# Designing an antibody Fv against an Acidithiobacillus transcriptional regulator

The target is a transcriptional regulator from Acidithiobacillus, or possibly one domain of it.

Target sequence: MNLISYLDEFGNSALAQALGVTPSLISQWKTGRRNISPESAIRIERATAGAVTRAELRPDIFGPLGGIRDQGAV

Starting Fv: VH: QVQLVESGGGLVKPGGSLRLSCAASGFTFSIYYMNWVRQAPGKGLEWVGRIGTKASGYTTDHAAPVKGRFAISRDDSENTLYLQMNSLKTEDTAVYYCTTATILPIGGGEESVNVWGQGTMVTVSS VL: DIQMTQSPSSLSASVGDRVTITCRAGQSVYRELNWYQQKPGKAPKLLIYAVDNLESGVPSRFSGSGSGTDFTLTISSLQREDFATYYCQQDAYGMSFGGGTKVEIK

This is the structural model for those sequences.
């Protein structure tokens, strides 16, 4: 699921507590006012048990065409 | 008493198939990504693949050498991870471990469980 | 698959020696770098996660450092129980391991 849908179902405060960040930061991520770092994207995936993936949060880095190399290579 | 126990290893000829099982107990299996890691005799560790949670849509990812030949699945109601191995090659000969290998804490007060099974030996030989 | 180059492949050391093992990733893995210890006939044991965090029960003589592509495991004063094989492992892009470093008694 995307981050917005996750937060609508489970709340900002629960994720903020799990990550050790402020609810304000979660709100800024939700609204797009602040970019989600690659490290935060990884932590969000782990904190949500995979409901929100790093590839969904940062497709430019972790998606099929992301990163610095040919991610399509099998 | 967190535990993973692999089974189903054995001797198989090249081109054959084998299915490994990994039984989990003592932790909430359904919220962990699960990995298969192998180790050829006298060699290093090699990641085989990973399956995500129900929340992730049971997404799978495989190392290049096994992609298209191996399939990872899980049954959360039975706390069991599976590895279906097809078109086996002699280079697939290894001890196969299942593991959480999850390193960062899972939020909400549940600590990360880093656990490995004892491994099951797969021998691919003519 | 991210290539992880681990150095040296083996080393000989004495009890009390400072040991340094290096790991280089083929591209940035951020801070998603872990270290494992493995003894013959046993499953790997996590030592250090996220570059520099000691797993519970791991002695303080183990430490990790680095970021991005270059990482180091240090054992400040080698003990008899530290003779084992050590692996680095990245978890940013799937998973991959270094080739291992066998630490042997001199």
């Amino acid at each position: 699921m995307n981050l917005i849908s996750y937060l609508d179902e489970f709340g900002n405060s629960a994720l903020a507590q799990a990550l050790g960040v402020t609810p304000s930061l979660i709100s800024q991520w939700k609204t797009g006012r602040r970019n989600i770092s690659p490290e935060s994207a990884i932590r969000i995936e782990r904190a949500t048990a995979g409901a929100v993936t790093r590839a969904e949060l940062r497709p430019d880095i972790f998606g099929p065409l992301g990163g610095i190399r040919d991610q399509g290579a099998v | 008493q967190v535990q993973l126990v692999e089974s189903g290893g054995g001797l198989v000829k090249p081109g054959g198939s084998l299915r490994l099982s990994c039984a989990a107990s003592g932790f909430t299996f359904s919220i962990y990504y699960m990995n298969w890691v192998r180790q050829a005799p006298g060699k290093g560790l090699e990641w085989v693949g990973r399956i995500g949670t129900k929340a992730s849509g049971y997404t799978t990812d495989h190392a290049a050498p096994v992609k298209g030949r191996f399939a990872i699945s899980r049954d959360d109601s039975e706390n069991t991870l599976y590895l279906q191995m097809n078109s086996l090659k002699t280079e697939d000969t290894a001890v196969y471990y299942c593991t959480t290998a999850t390193i960062l804490p899972i939020g909400g007060g549940e600590e990360s469980v880093n656990v490995w099974g004892q491994g099951t030996m797969v021998t691919v030989s003519s | 698959d991210i290539q992880m180059t681990q150095s040296p492949s083996s080393l000989s050391a004495s009890v009390g020696d400072r040991v340094t093992i290096t790991c280089r990733a083929g591209q940035s893995v951020y801070r998603e770098l872990n270290w494992y210890q493995q003894k013959p006939g046993k499953a790997p044991k996590l030592l250090i996660y996220a570059v520099d965090n000691l797993e519970s029960g791991v002695p303080s003589r183990f430490s990790g450092s680095g970021s991005g592509t270059d990482f180091t495991l240090t054992i400040s004063s080698l003990q008899r129980e530290d003779f084992a094989t050590y692996y680095c492992q990245q978890d940013a892009y799937g998973m991959s391991f270094g080739g291992g470093t066998k630490v042997e008694i001199k």

The site is largely helical, spanning target Q17 to G20, much of P38 to R54, and I61, F62 and G67, with A49 to A51 in a loop. Binder residues are marked VH or VL, and numbering is sequential along each chain. All structures and binding effects here come from a model, not from experiments.

## Step 1: VH Y33E and S56N

VH Y33E with S56N is predicted to impair binding severely. In the starting design, VH Y33 hydrogen-bonds to target E45 and lies against E45 and G50, while VH S56 also touches G50. The variant cannot be placed reliably, though repulsion between the new glutamate and target E45 is a plausible cause.

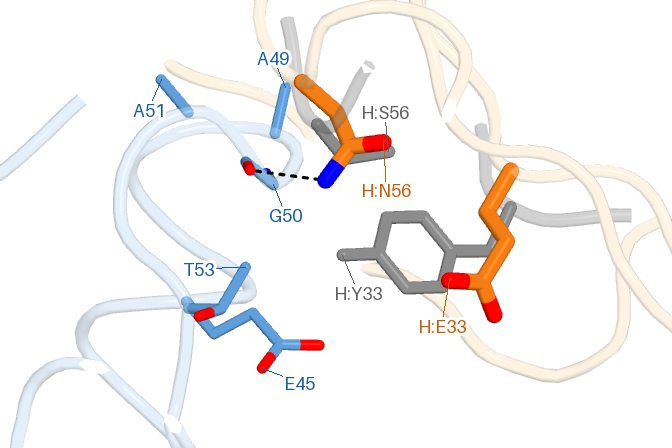
VH Y33E and S56N near target E45 and G50, with old side chains gray, new ones orange and target residues blue. Here and below, any dashes link polar atoms that lie close in one sampled model; the discussion ignores those that don't recur across predictions.

## Step 2: VL Q27W and S28M

Predicted affinity hardly changes with VL Q27W and S28M. The tryptophan exchanges glutamine's contact with target I68 for one with R69, and the methionine loses serine's faint touch on I68. Neither replacement is kept.

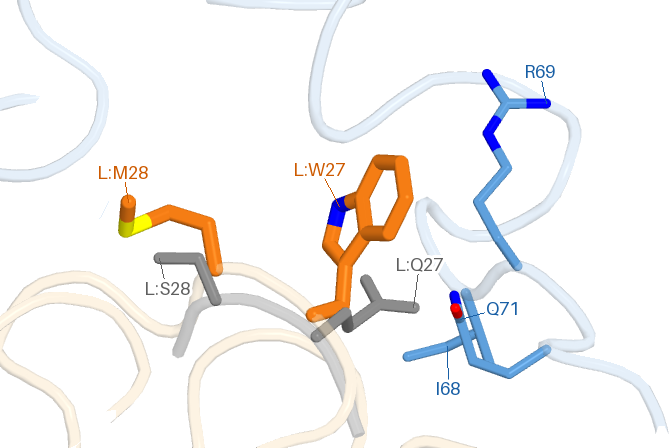
VL Q27W and S28M beside target I68, R69 and Q71.

## Step 3: VH Y33W and VL Y93S

With VH Y33W and VL Y93S, the modelled interface deteriorates sharply, leaving no dependable arrangement. Tryptophan lacks tyrosine's hydroxyl for target E45, and serine removes the ring that covers target I61 and F62. Either loss could be responsible.

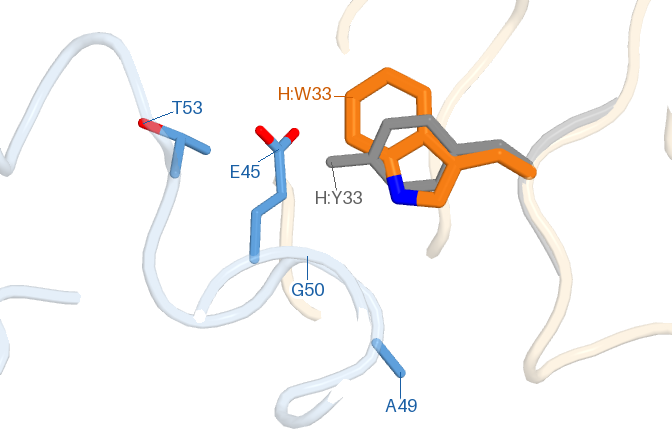
VH Y33W overlaid on the earlier pose, near target E45 and G50.

## Step 4: VH S56T with VL S28A, D91Y and Y93H

Combining VH S56T with VL S28A, D91Y and Y93H is expected to reduce affinity greatly. The new contacts are uncertain. The replacements remove the charge pairing VL D91 with target R46 and put a more polar ring in place of VL Y93, which may suit hydrophobic target I61 and F62 poorly.

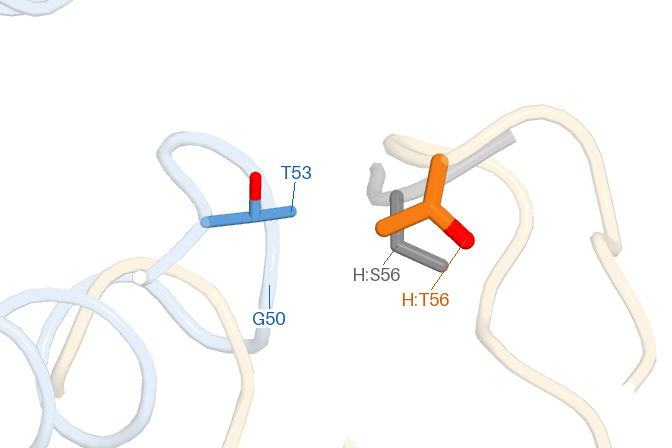
VH S56T overlaid on the earlier pose, near target G50 and T53.

## Step 5: VH A55S and S56L

The VH A55S and S56L variant is expected to be a much weaker binder. The small original side chains rest against target A51 and G50. Leucine might crowd this loop, but there is no trustworthy pose to confirm it.

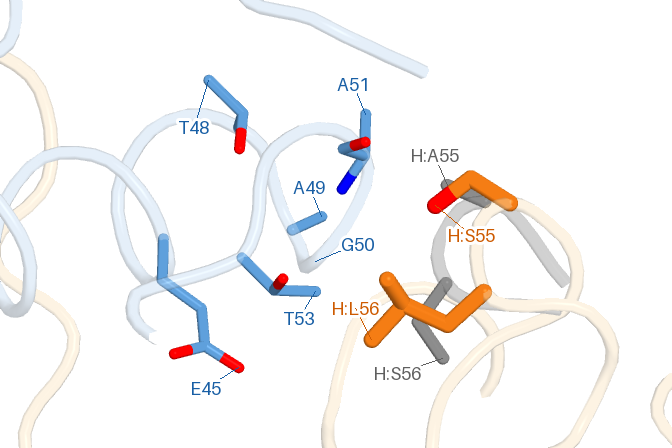
VH A55S and S56L overlaid on the earlier pose, near target G50 and A51.

## Step 6: VH S56N and VL D91Q

VH S56N with VL D91Q is predicted to improve binding, and the pair enters the running best. The asparagine stays against target G50 and adds a hydrogen bond to its backbone. VL Q91 gives up the salt bridge to target R46 but retains a backbone hydrogen bond to R54. The added bond may explain the gain, though neither replacement is tested alone. It also points to VH Y33E as the likelier problem in step 1.

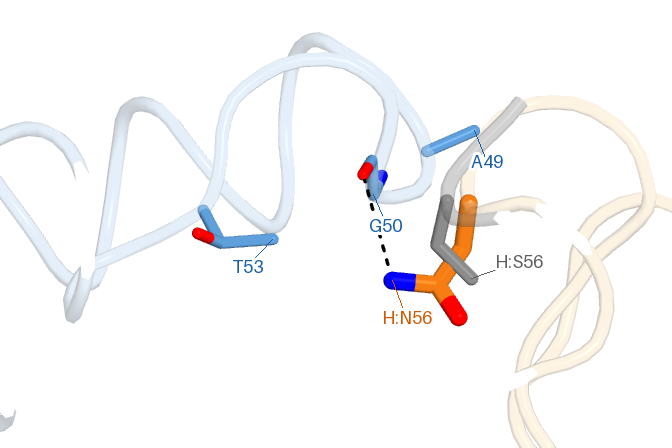
VH S56N beside target A49, G50 and T53.

## Step 7: VH Y33K and P105Y

Predicted affinity decreases steeply with VH Y33K and P105Y. Lysine could pair with target E45 but sacrifices the aromatic ring, while a bulky tyrosine replaces a proline that has no stable contact. With the placement unresolved, the cause stays open.

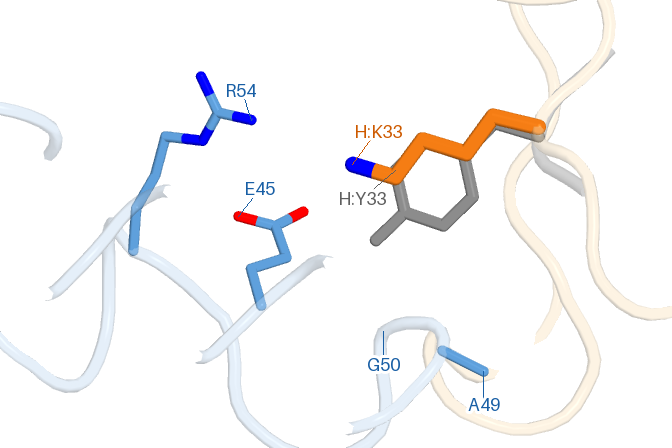
VH Y33K overlaid on the earlier pose, near target E45 and G50.

## Step 8: VH Y33F, I103N and P105L with VL Y93V

VH Y33F, I103N and P105L with VL Y93V leave predicted binding about level and are not kept. The pose shifts: VH F33 and N103 disengage, VH T53 and A55 lose their holds on target A49 and A51, and VL V93 reaches F62 but not I61. In apparent compensation, VH L105 settles against target E45, A49 and G50, the VH L104 backbone bonds to R46, and VL E32 pairs with R54.

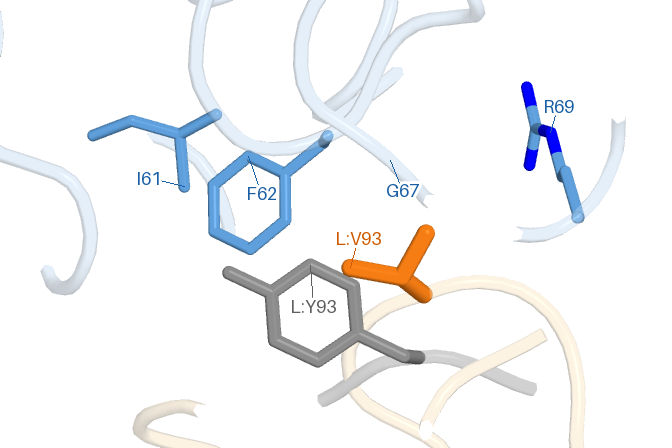
VL Y93V beside target I61 and F62.

## Step 9: VL Y30F and E32D

VL Y30F and E32D are expected to reduce affinity drastically. In the running best, VL Y30 covers target P38, I61 and F62, while VL E32 touches I42 and forms a salt bridge with R46. No reliable complex emerges, suggesting that the hydroxyl, glutamate's longer reach, or both matter.

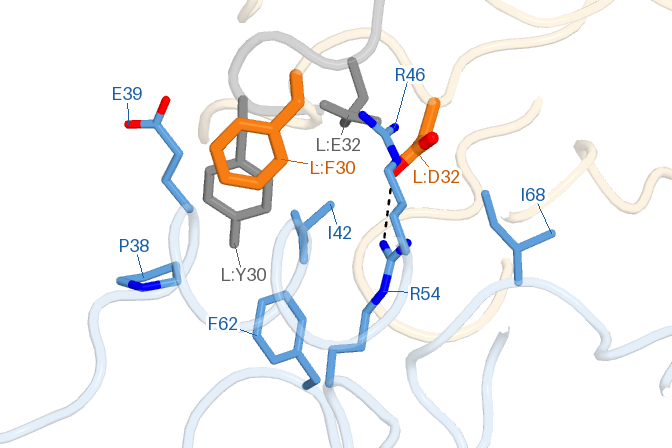
VL Y30F and E32D near target P38, I42, R46 and F62.

## Step 10: VH I31D, Y33N, T53I and L104W

The modelled interface deteriorates badly under VH I31D, Y33N, T53I and L104W, and its geometry becomes uncertain. The VH Y33 ring disappears, isoleucine lacks threonine's hydroxyl for bonding to the target A49 backbone, and tryptophan may crowd target R46. These effects cannot be separated.

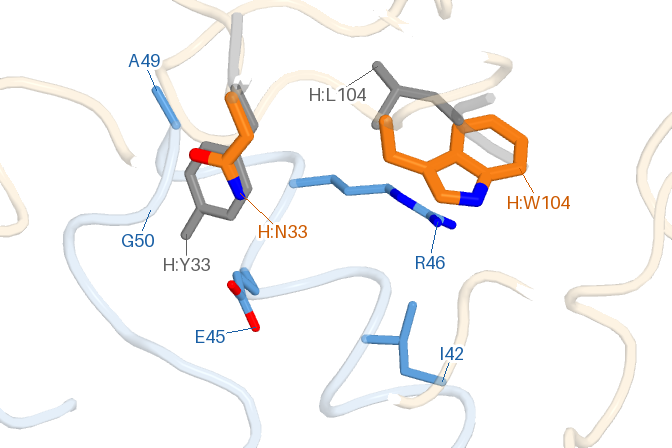
VH Y33N and L104W overlaid on the earlier pose, near target E45 and R46.

## Step 11: VH Y33H and G109M

VH Y33H with G109M is predicted to impair binding heavily, without a settled pose. Histidine may be too short to reproduce tyrosine's bond to target E45. VH G109 has no lasting contact, but replacing a glycine could restrict the shape of CDR-H3.

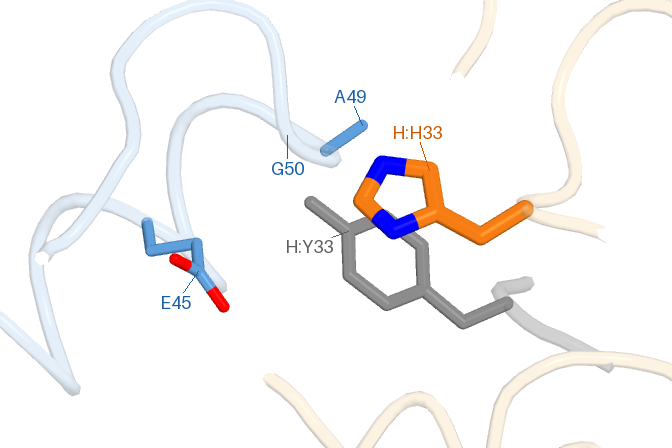
VH Y33H beside target E45, A49 and G50.

## Step 12: VH A101D, G107N and G109Q with VL R31S

Predicted affinity increases with VH A101D, G107N and G109Q plus VL R31S, and all are carried forward. Where VH G107 only grazes target A18, asparagine hydrogen-bonds to the Q17 backbone. VL S31 now brushes target E39, while VH positions 101 and 109 still make no stable contact. The new bond is the most visible explanation, although loop shape could contribute.

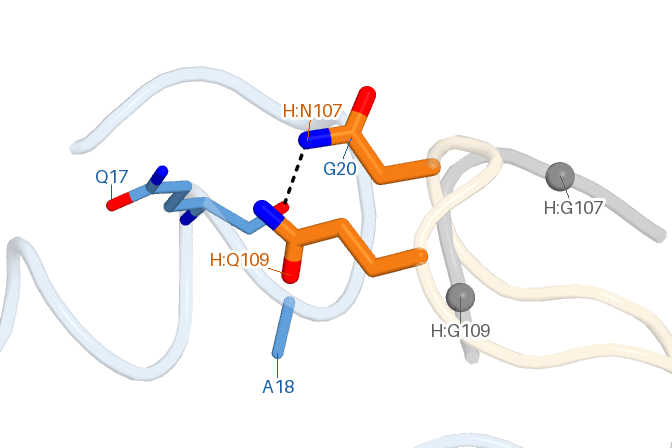
VH G107N and G109Q near target Q17 and A18, with the old binder overlaid on the new pose.

## Step 13: VH Y33K and VL S28I

A far weaker binder is expected from VH Y33K and VL S28I. Lysine forms a salt bridge with target E45, and VL S31 and E32 gain polar contacts with E39 and R54. However, tyrosine's packing is lost, along with the VH N56 bond to target G50 and the VL Y93 contact with I61. VL position 28 is disengaged before and after, suggesting that a charge pair does not make up for the ring.

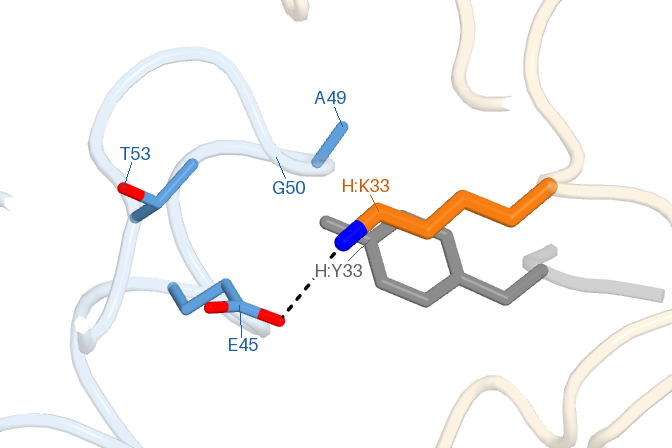
VH Y33K beside target E45 and G50.

## Step 14: VH N56I and T102D

VH N56I and T102D are predicted to impair binding greatly. The Fv sits differently, with VH I56 skimming target P64 and L65 instead of bonding to G50. VH position 102 leaves the edge of target R46 to contact I68 and form a salt bridge with R69. Either the lost amide or the added charge might drive this move.

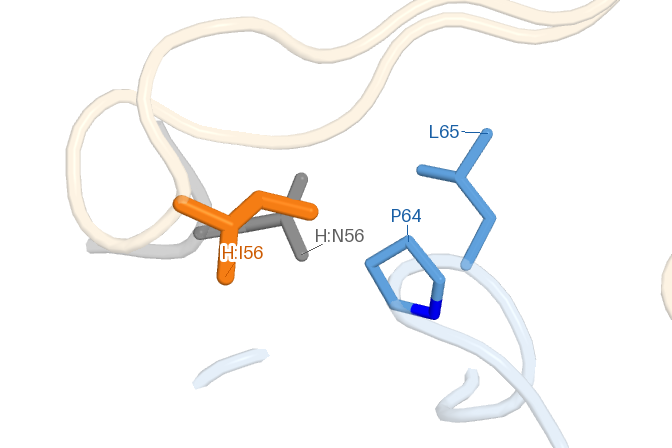
VH N56I near target P64 and L65, with the old binder overlaid on the new pose.

## Step 15: VH P105V and E111L

VH P105V with E111L is expected to enhance affinity, and both join the running best. Unlike proline, valine nestles against target R43, R46 and A47, probably using the arginines' nonpolar stems. VH I103 also closes onto target R46, while VL Y30 loses contact with E39. Neither residue at VH position 111 engages the target steadily, though an indirect contribution remains possible.

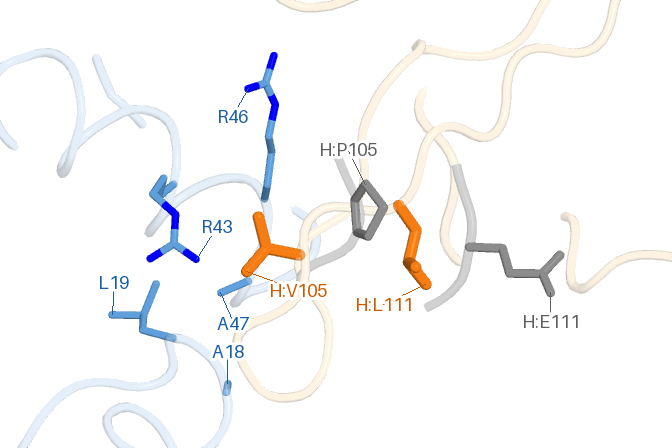
VH P105V and E111L near target R43, R46 and A47, with the old binder overlaid on the new pose.

## Step 16: VH A55W and N56D with VL Q27Y and A92V

With VH A55W and N56D plus VL Q27Y and A92V, predicted affinity decreases sharply. VH W55 keeps contact with target A49 and A51, VL Y27 reaches Q71 and A73, and VL V92 adds F62. Yet VH D56 loses the hydrogen bond to the target G50 backbone, plausibly because aspartate lacks a side-chain donor. That loss may outweigh the added packing.

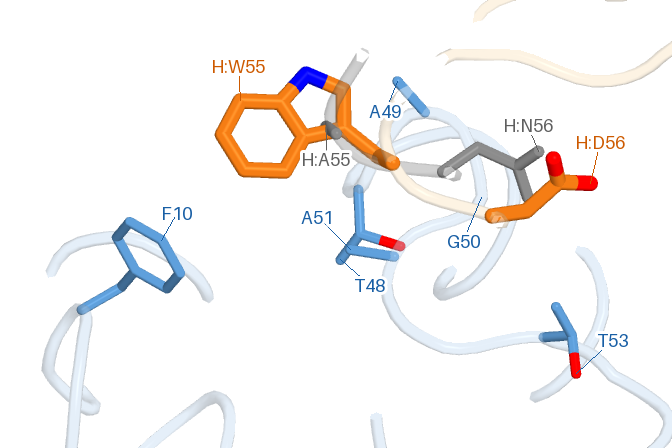
VH A55W and N56D beside target A49, G50 and A51.

## The final design and what the target wants

The overall best comes from step 15 and is predicted to bind far better than the start. It carries VH S56N, A101D, P105V, G107N, G109Q and E111L, with VL R31S and D91Q.

Final Fv: VH: QVQLVESGGGLVKPGGSLRLSCAASGFTFSIYYMNWVRQAPGKGLEWVGRIGTKANGYTTDHAAPVKGRFAISRDDSENTLYLQMNSLKTEDTAVYYCTTDTILVINGQELSVNVWGQGTMVTVSS VL: DIQMTQSPSSLSASVGDRVTITCRAGQSVYSELNWYQQKPGKAPKLLIYAVDNLESGVPSRFSGSGSGTDFTLTISSLQREDFATYYCQQQAYGMSFGGGTKVEIK

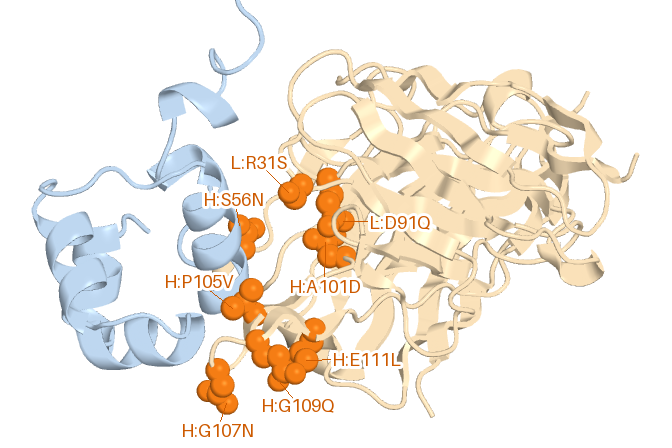
The final complex, with the target pale blue, the binder pale orange and replaced side chains as orange spheres.

In this confidently modelled interface, the predictions favor tyrosine at VH 33 against target E45 and G50, with compact hydrogen-bond donors, VH T53 and N56, facing the A49 and G50 backbone. Aliphatic VH I103 and V105 cover the helix around target R46. The backbones of VH N107 and G108 bond to target A18, and acidic VH E110 pairs with R43.

In VL, they favor aromatic Y30 and Y93 over target I61 and F62, glutamate at VL 32 for target R46, and backbone bonds from VL Q91 and A92 to target R54.

They argue against removing the donor at VH 56, trimming VL Y30 and E32 together, or replacing VH Y33, where only a phenylalanine variant with a shifted pose holds level. Because every step combines replacements, these preferences for individual positions remain inferences.